Engineer: The target is a bacterial CoA-binding protein: MNPTEYGLIAVVGVSDNASKYGYKIFRDLLKAGYPVKGVNPKGGFVLGNRLYPSLDEIEKRPDLVITVIPPDATVAVIEQCNKLGIKTVWMQPGSESPAALKKAKLYGIKTVTACFMVQKGVW

The starting design is an 89-residue minibinder: GRELSEEEIREAERVYRELEKIAEKNEGNPAKILEEYLKKLAKYDDDFVDYILREHGHELFHPIVMYLKPSEDMSFREKLLEEVRKRRQ

Backbone model:
Amino acid sequence: MNPTEYGLIAVVGVSDNASKYGYKIFRDLLKAGYPVKGVNPKGGFVLGNRLYPSLDEIEKRPDLVITVIPPDATVAVIEQCNKLGIKTVWMQPGSESPAALKKAKLYGIKTVTACFMVQKGVW
Amino acid sequence: GRELSEEEIREAERVYRELEKIAEKNEGNPAKILEEYLKKLAKYDDDFVDYILREHGHELFHPIVMYLKPSEDMSFREKLLEEVRKRRQ
């Protein structure tokens, strides 16, 4: 496992509720040493880390965006990634939508529809 | 697909909370979680189930991801809905 392989990761859908998968993914990426920032429109803090209200507020542009949100919300994330020049989006199980995939293809954004944590051996 | 009434949406949210408890109660046992999900969901029609999976799939699929792999032609949501249909028969 090479935690710098993907550059800066942004996880969209991080919650302060420890039972939610946005929290668990964020926690375990941090624990595994990945450079990661969390995004939640409400802001807040998780595990001593500030959550950013939007992708554009993260000072360094993320190299990879992981979505842990309902499929309808993923479409808006694809729009934001296009605006910011982010070229890779990983849609966790349940985040994928045909509309988001179609839009990503239009914008030349590479997508993966899988569980990052399982596929990379974090879980 | 049909739209759910307000009463059906309230019931769907209640069912989601029960599925959440199933996953918590059976943490570490994805086969059991999947079985219990199917038993619960099989009581409802496809449109009701699809509503839950669209709204909450990003929480529900992670505990069972090793047992419900998507294919090039089917998403996680579609795979689970197919398994629910089989359970009804």
């Amino acid at each position: 496992m090479n935690p710098t392989e993907y550059g800066l990761i942004a996880v969209v859908g991080v919650s302060d509720n420890a039972s939610k998968y946005g929290y668990k993914i964020f926690r375990d990426l941090l624990k595994a040493g990945y450079p990661v920032k969390g995004v939640n429109p409400k802001g807040g803090f998780v595990l001593g880390n500030r959550l950013y209200p939007s992708l554009d507020e993260i000072e360094k542009r993320p190299d990879l965006v992981i979505t842990v949100i309902p499929p309808d919300a993923t479409v808006a994330v694809i729009e934001q990634c296009n605006k910011l020049g982010i070229k890779t989006v990983w849609m966790q199980p349940g985040s994928e939508s045909p509309a988001a995939l179609k839009k990503a293809k239009l914008y030349g954004i590479k997508t993966v529809t899988a569980c990052f944590m399982v596929q990379k051996g974090v879980w | 697909g049909r739209e759910l009434s307000e009463e059906e949406i309230r019931e769907a949210e209640r069912v989601y909370r029960e599925l959440e408890k199933i996953a918590e109660k059976n943490e570490g046992n994805p086969a059991k979680i999947l079985e219990e999900y199917l038993k619960k969901l099989a009581k409802y029609d496809d449109d009701f189930v699809d509503y839950i999976l669209r709204e909450h799939g990003h929480e529900l699929f992670h505990p069972i991801v090793m047992y419900l792999k998507p294919s090039e032609d089917m998403s996680f949501r579609e795979k689970l809905l197919e398994e629910v249909r089989k359970r009804r028969q």

How does it sit?

Analyst: All structures and outcomes here are computed predictions, untested by experiment. On the binder's third helix, H58 rests against target V68, I69, P70 and G94, and F61 against target P93 and G94. Binder E59 hydrogen-bonds to the backbone of target Y21, and H62 to target Q92. From the first helix, Y16 and E20 reach target K20, while F76 on the fourth meets target P93 and E96.

Engineer: Does Y16F+E20L+E24K leave binding unchanged?

Analyst: No, predicted binding goes down. Phenylalanine lacks the hydroxyl that lets Y16 hydrogen-bond to target K20, and leucine cannot replace E20's salt bridge to that lysine. Binder position 24 also loses its faint contact with target S19. The missing polar partners probably explain the drop.

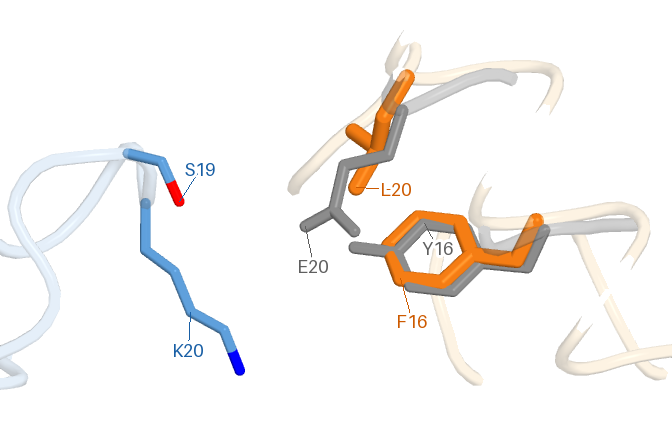
E20L and Y16F near target S19 and K20, with old side chains gray, new ones orange and target residues blue. The close-ups each come from a single predicted structure, whose polar contacts are dashed; the text goes by what most predictions agree on, which may be fewer bonds.

Engineer: Does E24K+P63F bring stronger binding than the current lead, still the starting design?

Analyst: No, modelled binding weakens sharply. In the lead, loop residue P63 lies against target Y21, and E24 grazes target S19. The mutant cannot be placed reliably, so its contacts offer no explanation, though replacing a rigid proline with a bulky ring may disturb the loop.

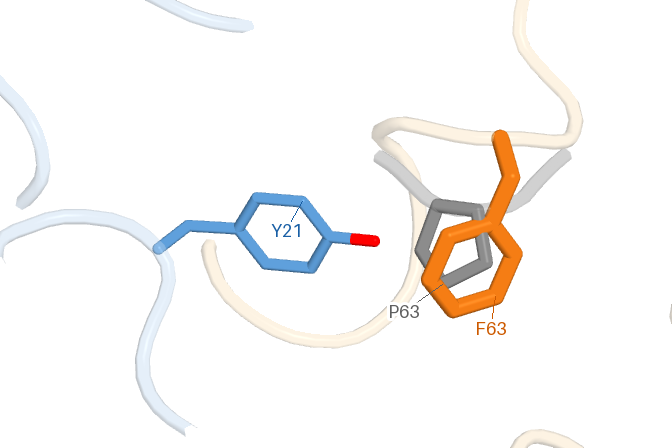
The P63F site beside target Y21.

Engineer: Is E59M+R77P beneficial, detrimental or neutral?

Analyst: Strongly detrimental, by prediction. M59 touches target K20 and Y21 but loses glutamate's hydrogen bond to the latter's backbone, and the bonds from Y16 and E20 to target K20 disappear. Position 77 only brushes target E96 either way, but proline could strain the fourth helix, so either substitution may be responsible.

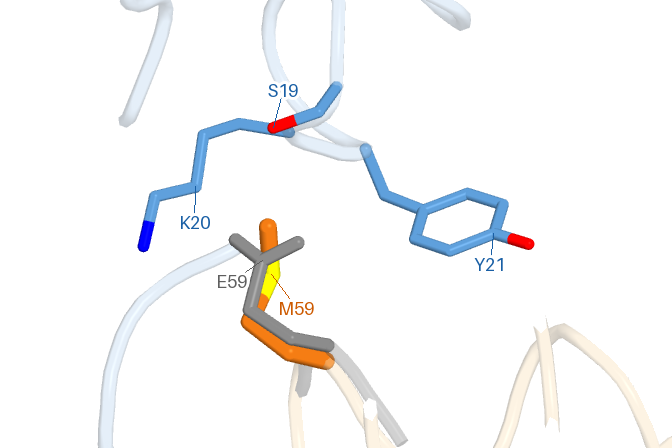
E59M with target S19, K20 and Y21.

Engineer: What affinity change is expected for E55D+E59Y?

Analyst: A large decrease, with no dependable bound arrangement to inspect. In the lead, E55 hardly reaches target P70, whereas E59 bonds to the backbone of target Y21. That makes the exchange of a carboxylate for a large ring at 59 the likelier cause.

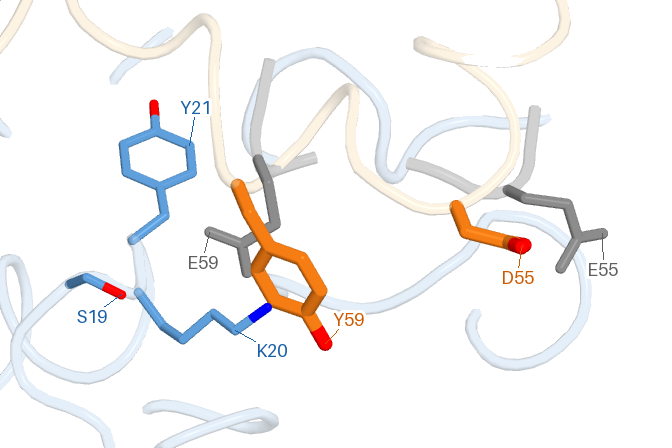
The E59Y and E55D sites with target S19, K20 and Y21.

Engineer: In what direction, if any, would E59D+H62Q move binding?

Analyst: Upward in the predictions, and this mutant becomes the current lead. The shorter D59 keeps the contact with target K20 and the bond to target Y21. Q62 retains histidine's bond to target Q92, adds one to the backbone of target P93, and reaches target I25 and W123. Binder V65 also settles against target P93 and C115. A flexible amide, able to donate and accept hydrogen bonds, plausibly suits this site, although neither substitution is tested alone.

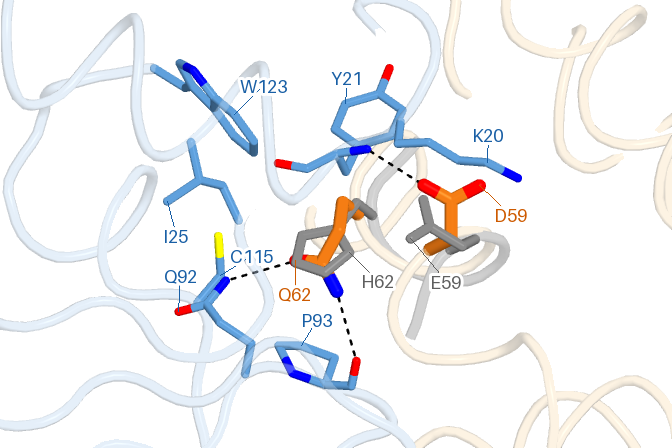
H62Q and E59D among target K20, Y21, I25, Q92, P93 and W123.

Engineer: Could E20S+F61Q cost the binder some grip?

Analyst: Yes, the predicted grip loosens. Serine loses E20's salt bridge to target K20 and its hydrogen bond to target S19, and Y16 releases that lysine too. Q61 only skims target P93 and G94, which the phenyl ring covers in the lead. Both charge pairing and nonpolar packing appear to suffer.

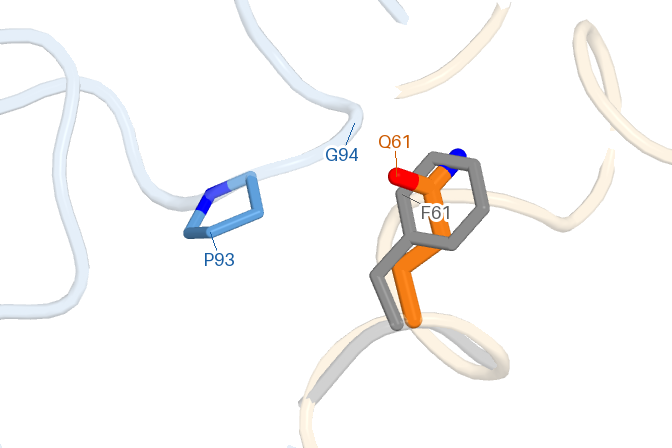
F61Q beside target P93 and G94.

Engineer: Does binding stay the same with Y16V+R54P+E55M?

Analyst: No, computed binding falls steeply. Valine cannot supply Y16's hydrogen bond to target K20, and E20 loses its bond to target S19. Positions 54 and 55 remain at the fringe near target P70. Proline lacks the backbone hydrogen a helix needs, so it may also unsettle the third helix.

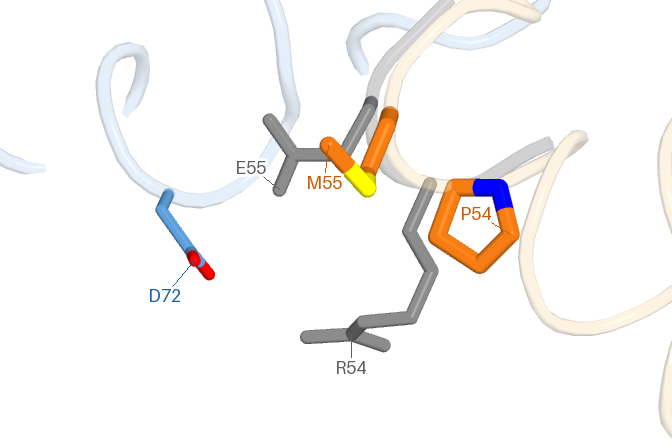
R54P and E55M near target D72.

Engineer: Does R54A+F76L bind more strongly than the current lead?

Analyst: No, predicted binding roughly matches it, and the lead stays. Arginine at 54 makes only glancing contact with target P70, P71 and D72, so alanine apparently sacrifices little. Leucine at 76 preserves the packing against target P93, suggesting that this contact does not require an aromatic ring.

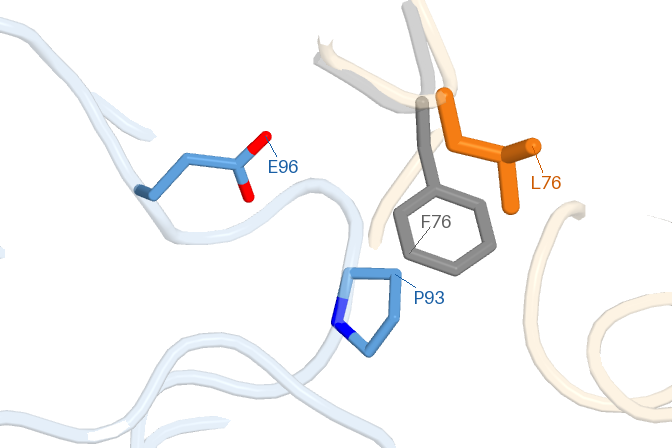
F76L with target P93 and E96.

Engineer: Which label fits H58P+V65F: beneficial, detrimental or neutral?

Analyst: Detrimental, as modelled. P58 keeps target V68 and I69 but trades target P70 for G94 and S95, while F65 extends to target V118. Although D59 gains a salt bridge to target K20, Y16 and E20 lose their bonds to it, and Q62 loses its bond to target P93. Proline may distort the helix, or the larger F65 may shift the fit.

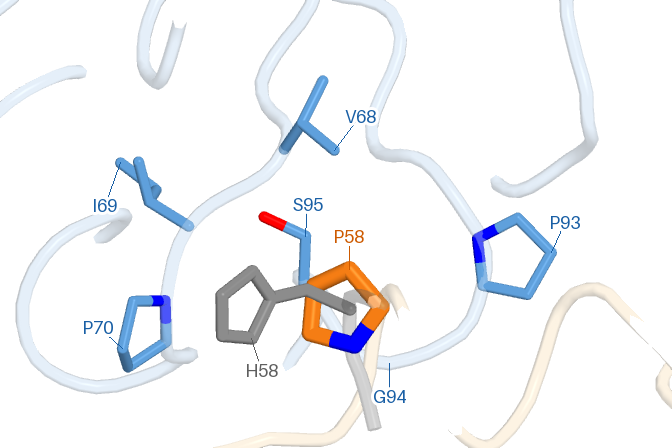
H58P among target V68, I69, P70, G94 and S95.

Engineer: How is affinity expected to change with R54Y+D59W+F61S?

Analyst: A large decrease is predicted. Each new residue makes hydrogen bonds: Y54 to target D72, W59 to the backbone of target S19, and S61 to that of target P93. However, D59's bond to target Y21 is gone, as is the ring at 61 covering target P93 and G94. Those losses seem to outweigh the additions.

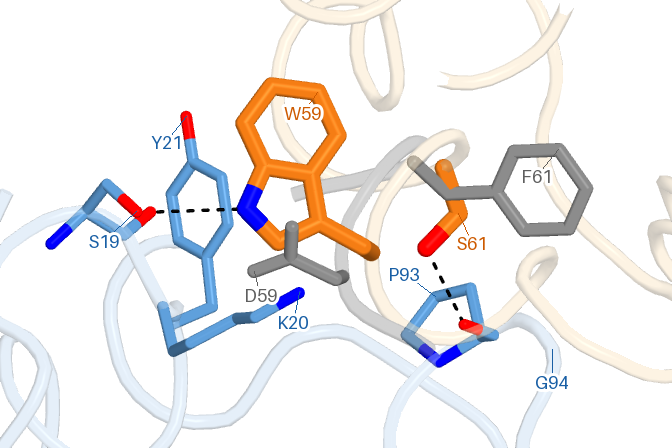
D59W and F61S with target S19, K20, Y21, P93 and G94.

Engineer: Which way, if at all, does R17E+S75T shift binding?

Analyst: Predicted binding rises, so both substitutions join the current lead. Threonine, with its extra methyl group, rests against target E96, which serine only grazes. Binder F76 gains contact with target T113, while Q62 leaves target W123. E17, like the arginine it replaces, has no lasting target contact, so any contribution from it is unexplained.

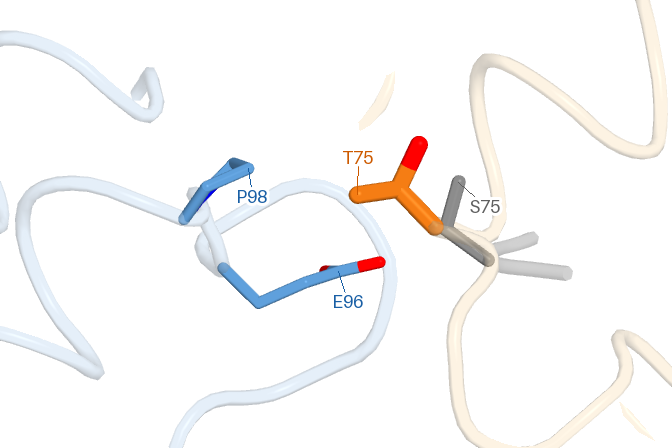
S75T near target E96 and P98.

Engineer: Could R54H+F76Y+L80M loosen the binder's hold?

Analyst: No, the modelled hold tightens, making this the current lead. H54 sits against target P71, where arginine makes only marginal contact. Y76 keeps phenylalanine's packing against target P93 and T113 and its backbone hydrogen bond to target E96. Position 80 has no stable target contact before or after. The visible gain is at 54, but the credit cannot be assigned to one substitution.

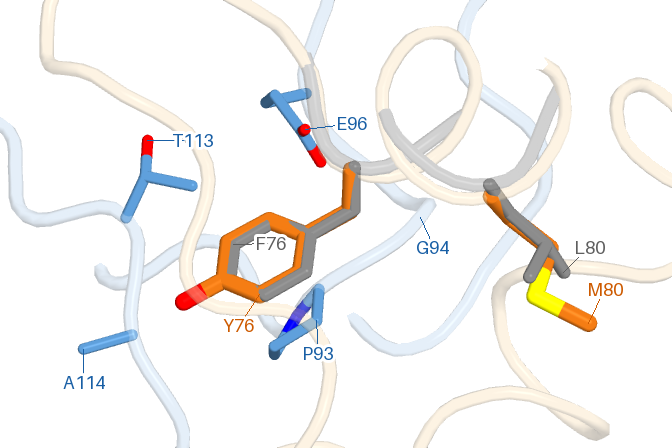
F76Y and L80M with target P93, E96 and T113.

Engineer: Does E20K+D59E+Q62M leave binding where it is?

Analyst: No, it is predicted to drop a long way. Reversing the charge at binder position 20 removes the salt bridge to target K20 and the bond to target S19. M62 touches more residues, including target C115 and W123, but forfeits glutamine's bonds to target Q92 and P93. E59 keeps the bond to target Y21, so the other two substitutions look more costly.

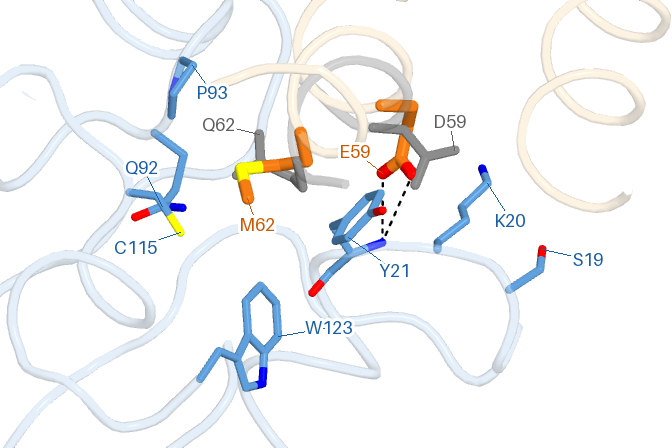
Q62M and D59E among target K20, Y21, Q92, P93, C115 and W123.

Engineer: Does E24D+E55I+F61E strengthen binding over the current lead?

Analyst: No, computed binding weakens. Binder D24 loses the hydrogen bond to target S19, although it and binder E27 gain salt bridges to target K24. I55 remains peripheral. E61 bonds to the backbone of target G94 but gives up the ring's packing, and H54, T75 and Y76 each lose a contact. Placing a charge beside nonpolar target P93 may cost more than the new bridges return.

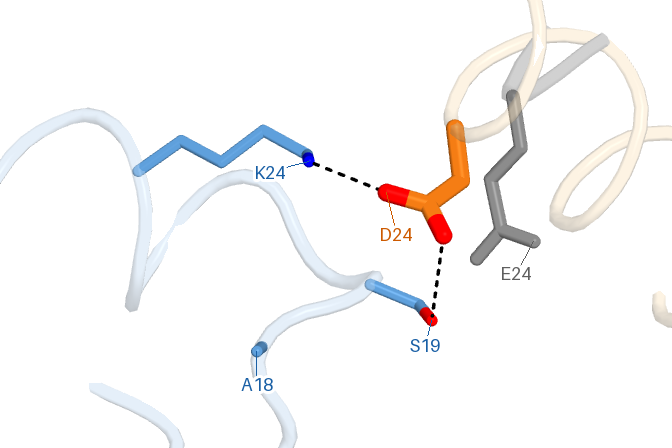
E24D near target A18, S19 and K24.

Engineer: Would you call Y16W+Q62R beneficial, detrimental or neutral?

Analyst: Severely detrimental in the predictions. W16 loses the hydrogen bond to target K20. R62 loses glutamine's bonds to target Q92 and P93 and brings its positive charge close to target K24, which probably repels it. Binder P63 also comes away from target Y21.

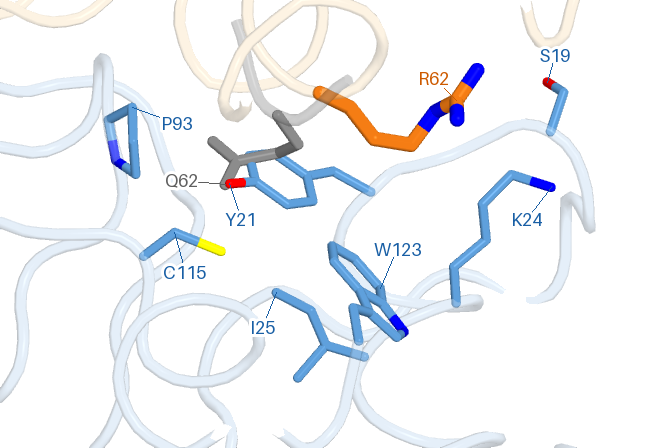
Q62R with target Y21, K24, I25 and P93.

Engineer: What is the expected affinity change for E24D+H58Y+Q62F?

Analyst: A large predicted decrease. Y58 keeps histidine's contacts and adds target G94 and S95. F62 spreads across target Y21, I25, Q92, P93, C115 and W123, but cannot make glutamine's hydrogen bonds. Binder positions 20 and 24 both lose their bonds to target S19. Broader packing apparently fails to compensate, perhaps because it covers polar groups without giving them partners.

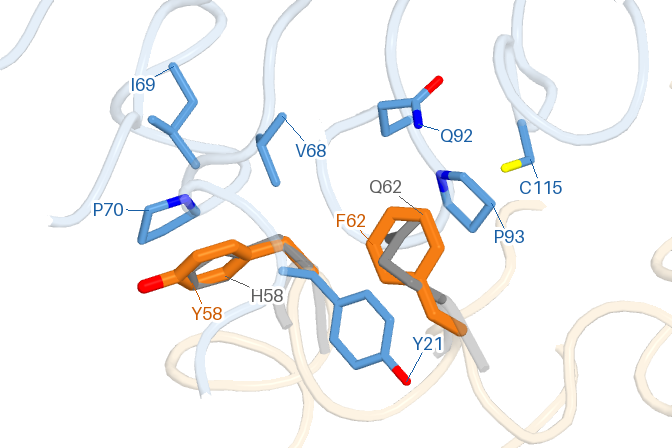
Q62F and H58Y among target Y21, V68, I69, P70, Q92 and P93.

Engineer: Which design comes out best overall?

Analyst: The current lead, carrying R17E+R54H+E59D+H62Q+S75T+F76Y+L80M. It is predicted to bind far better than the start, and its interface is modelled with confidence.

Its sequence is: GRELSEEEIREAERVYEELEKIAEKNEGNPAKILEEYLKKLAKYDDDFVDYILHEHGHDLFQPIVMYLKPSEDMTYREKMLEEVRKRRQ

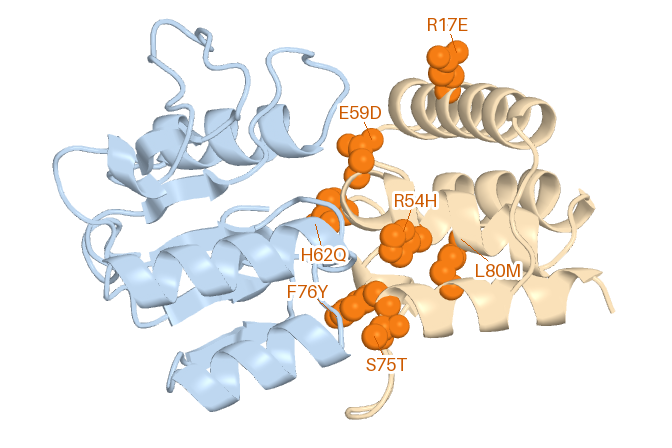
The whole final complex, with the target pale blue, the binder pale orange and side chains that differ from the start as orange spheres.

Engineer: What does this target want from a binder?

Analyst: The substitutions come in groups, so preferences at single positions are inferences. The predictions favor polar partners around target S19, K20 and Y21: tyrosine at binder position 16, glutamates at 20 and 24, and a carboxylate at 59, aspartate in the best design. At 62 they favor glutamine, whose amide links target Q92 and the backbone of target P93.

They also favor nonpolar cover for target P93 from F61, V65 and position 76, where tyrosine, phenylalanine and leucine all appear acceptable. H58 and H54 lie along the target stretch from V68 to P71, P63 meets target Y21, and T75 meets target E96.

They disfavor prolines introduced into the helices, methionine or aromatic rings at 59, polar replacements at 61, hydrophobic or positive side chains at 62, and removing the partners of target K20. Extra contacts seldom seem to repay the loss of a well-placed hydrogen bond.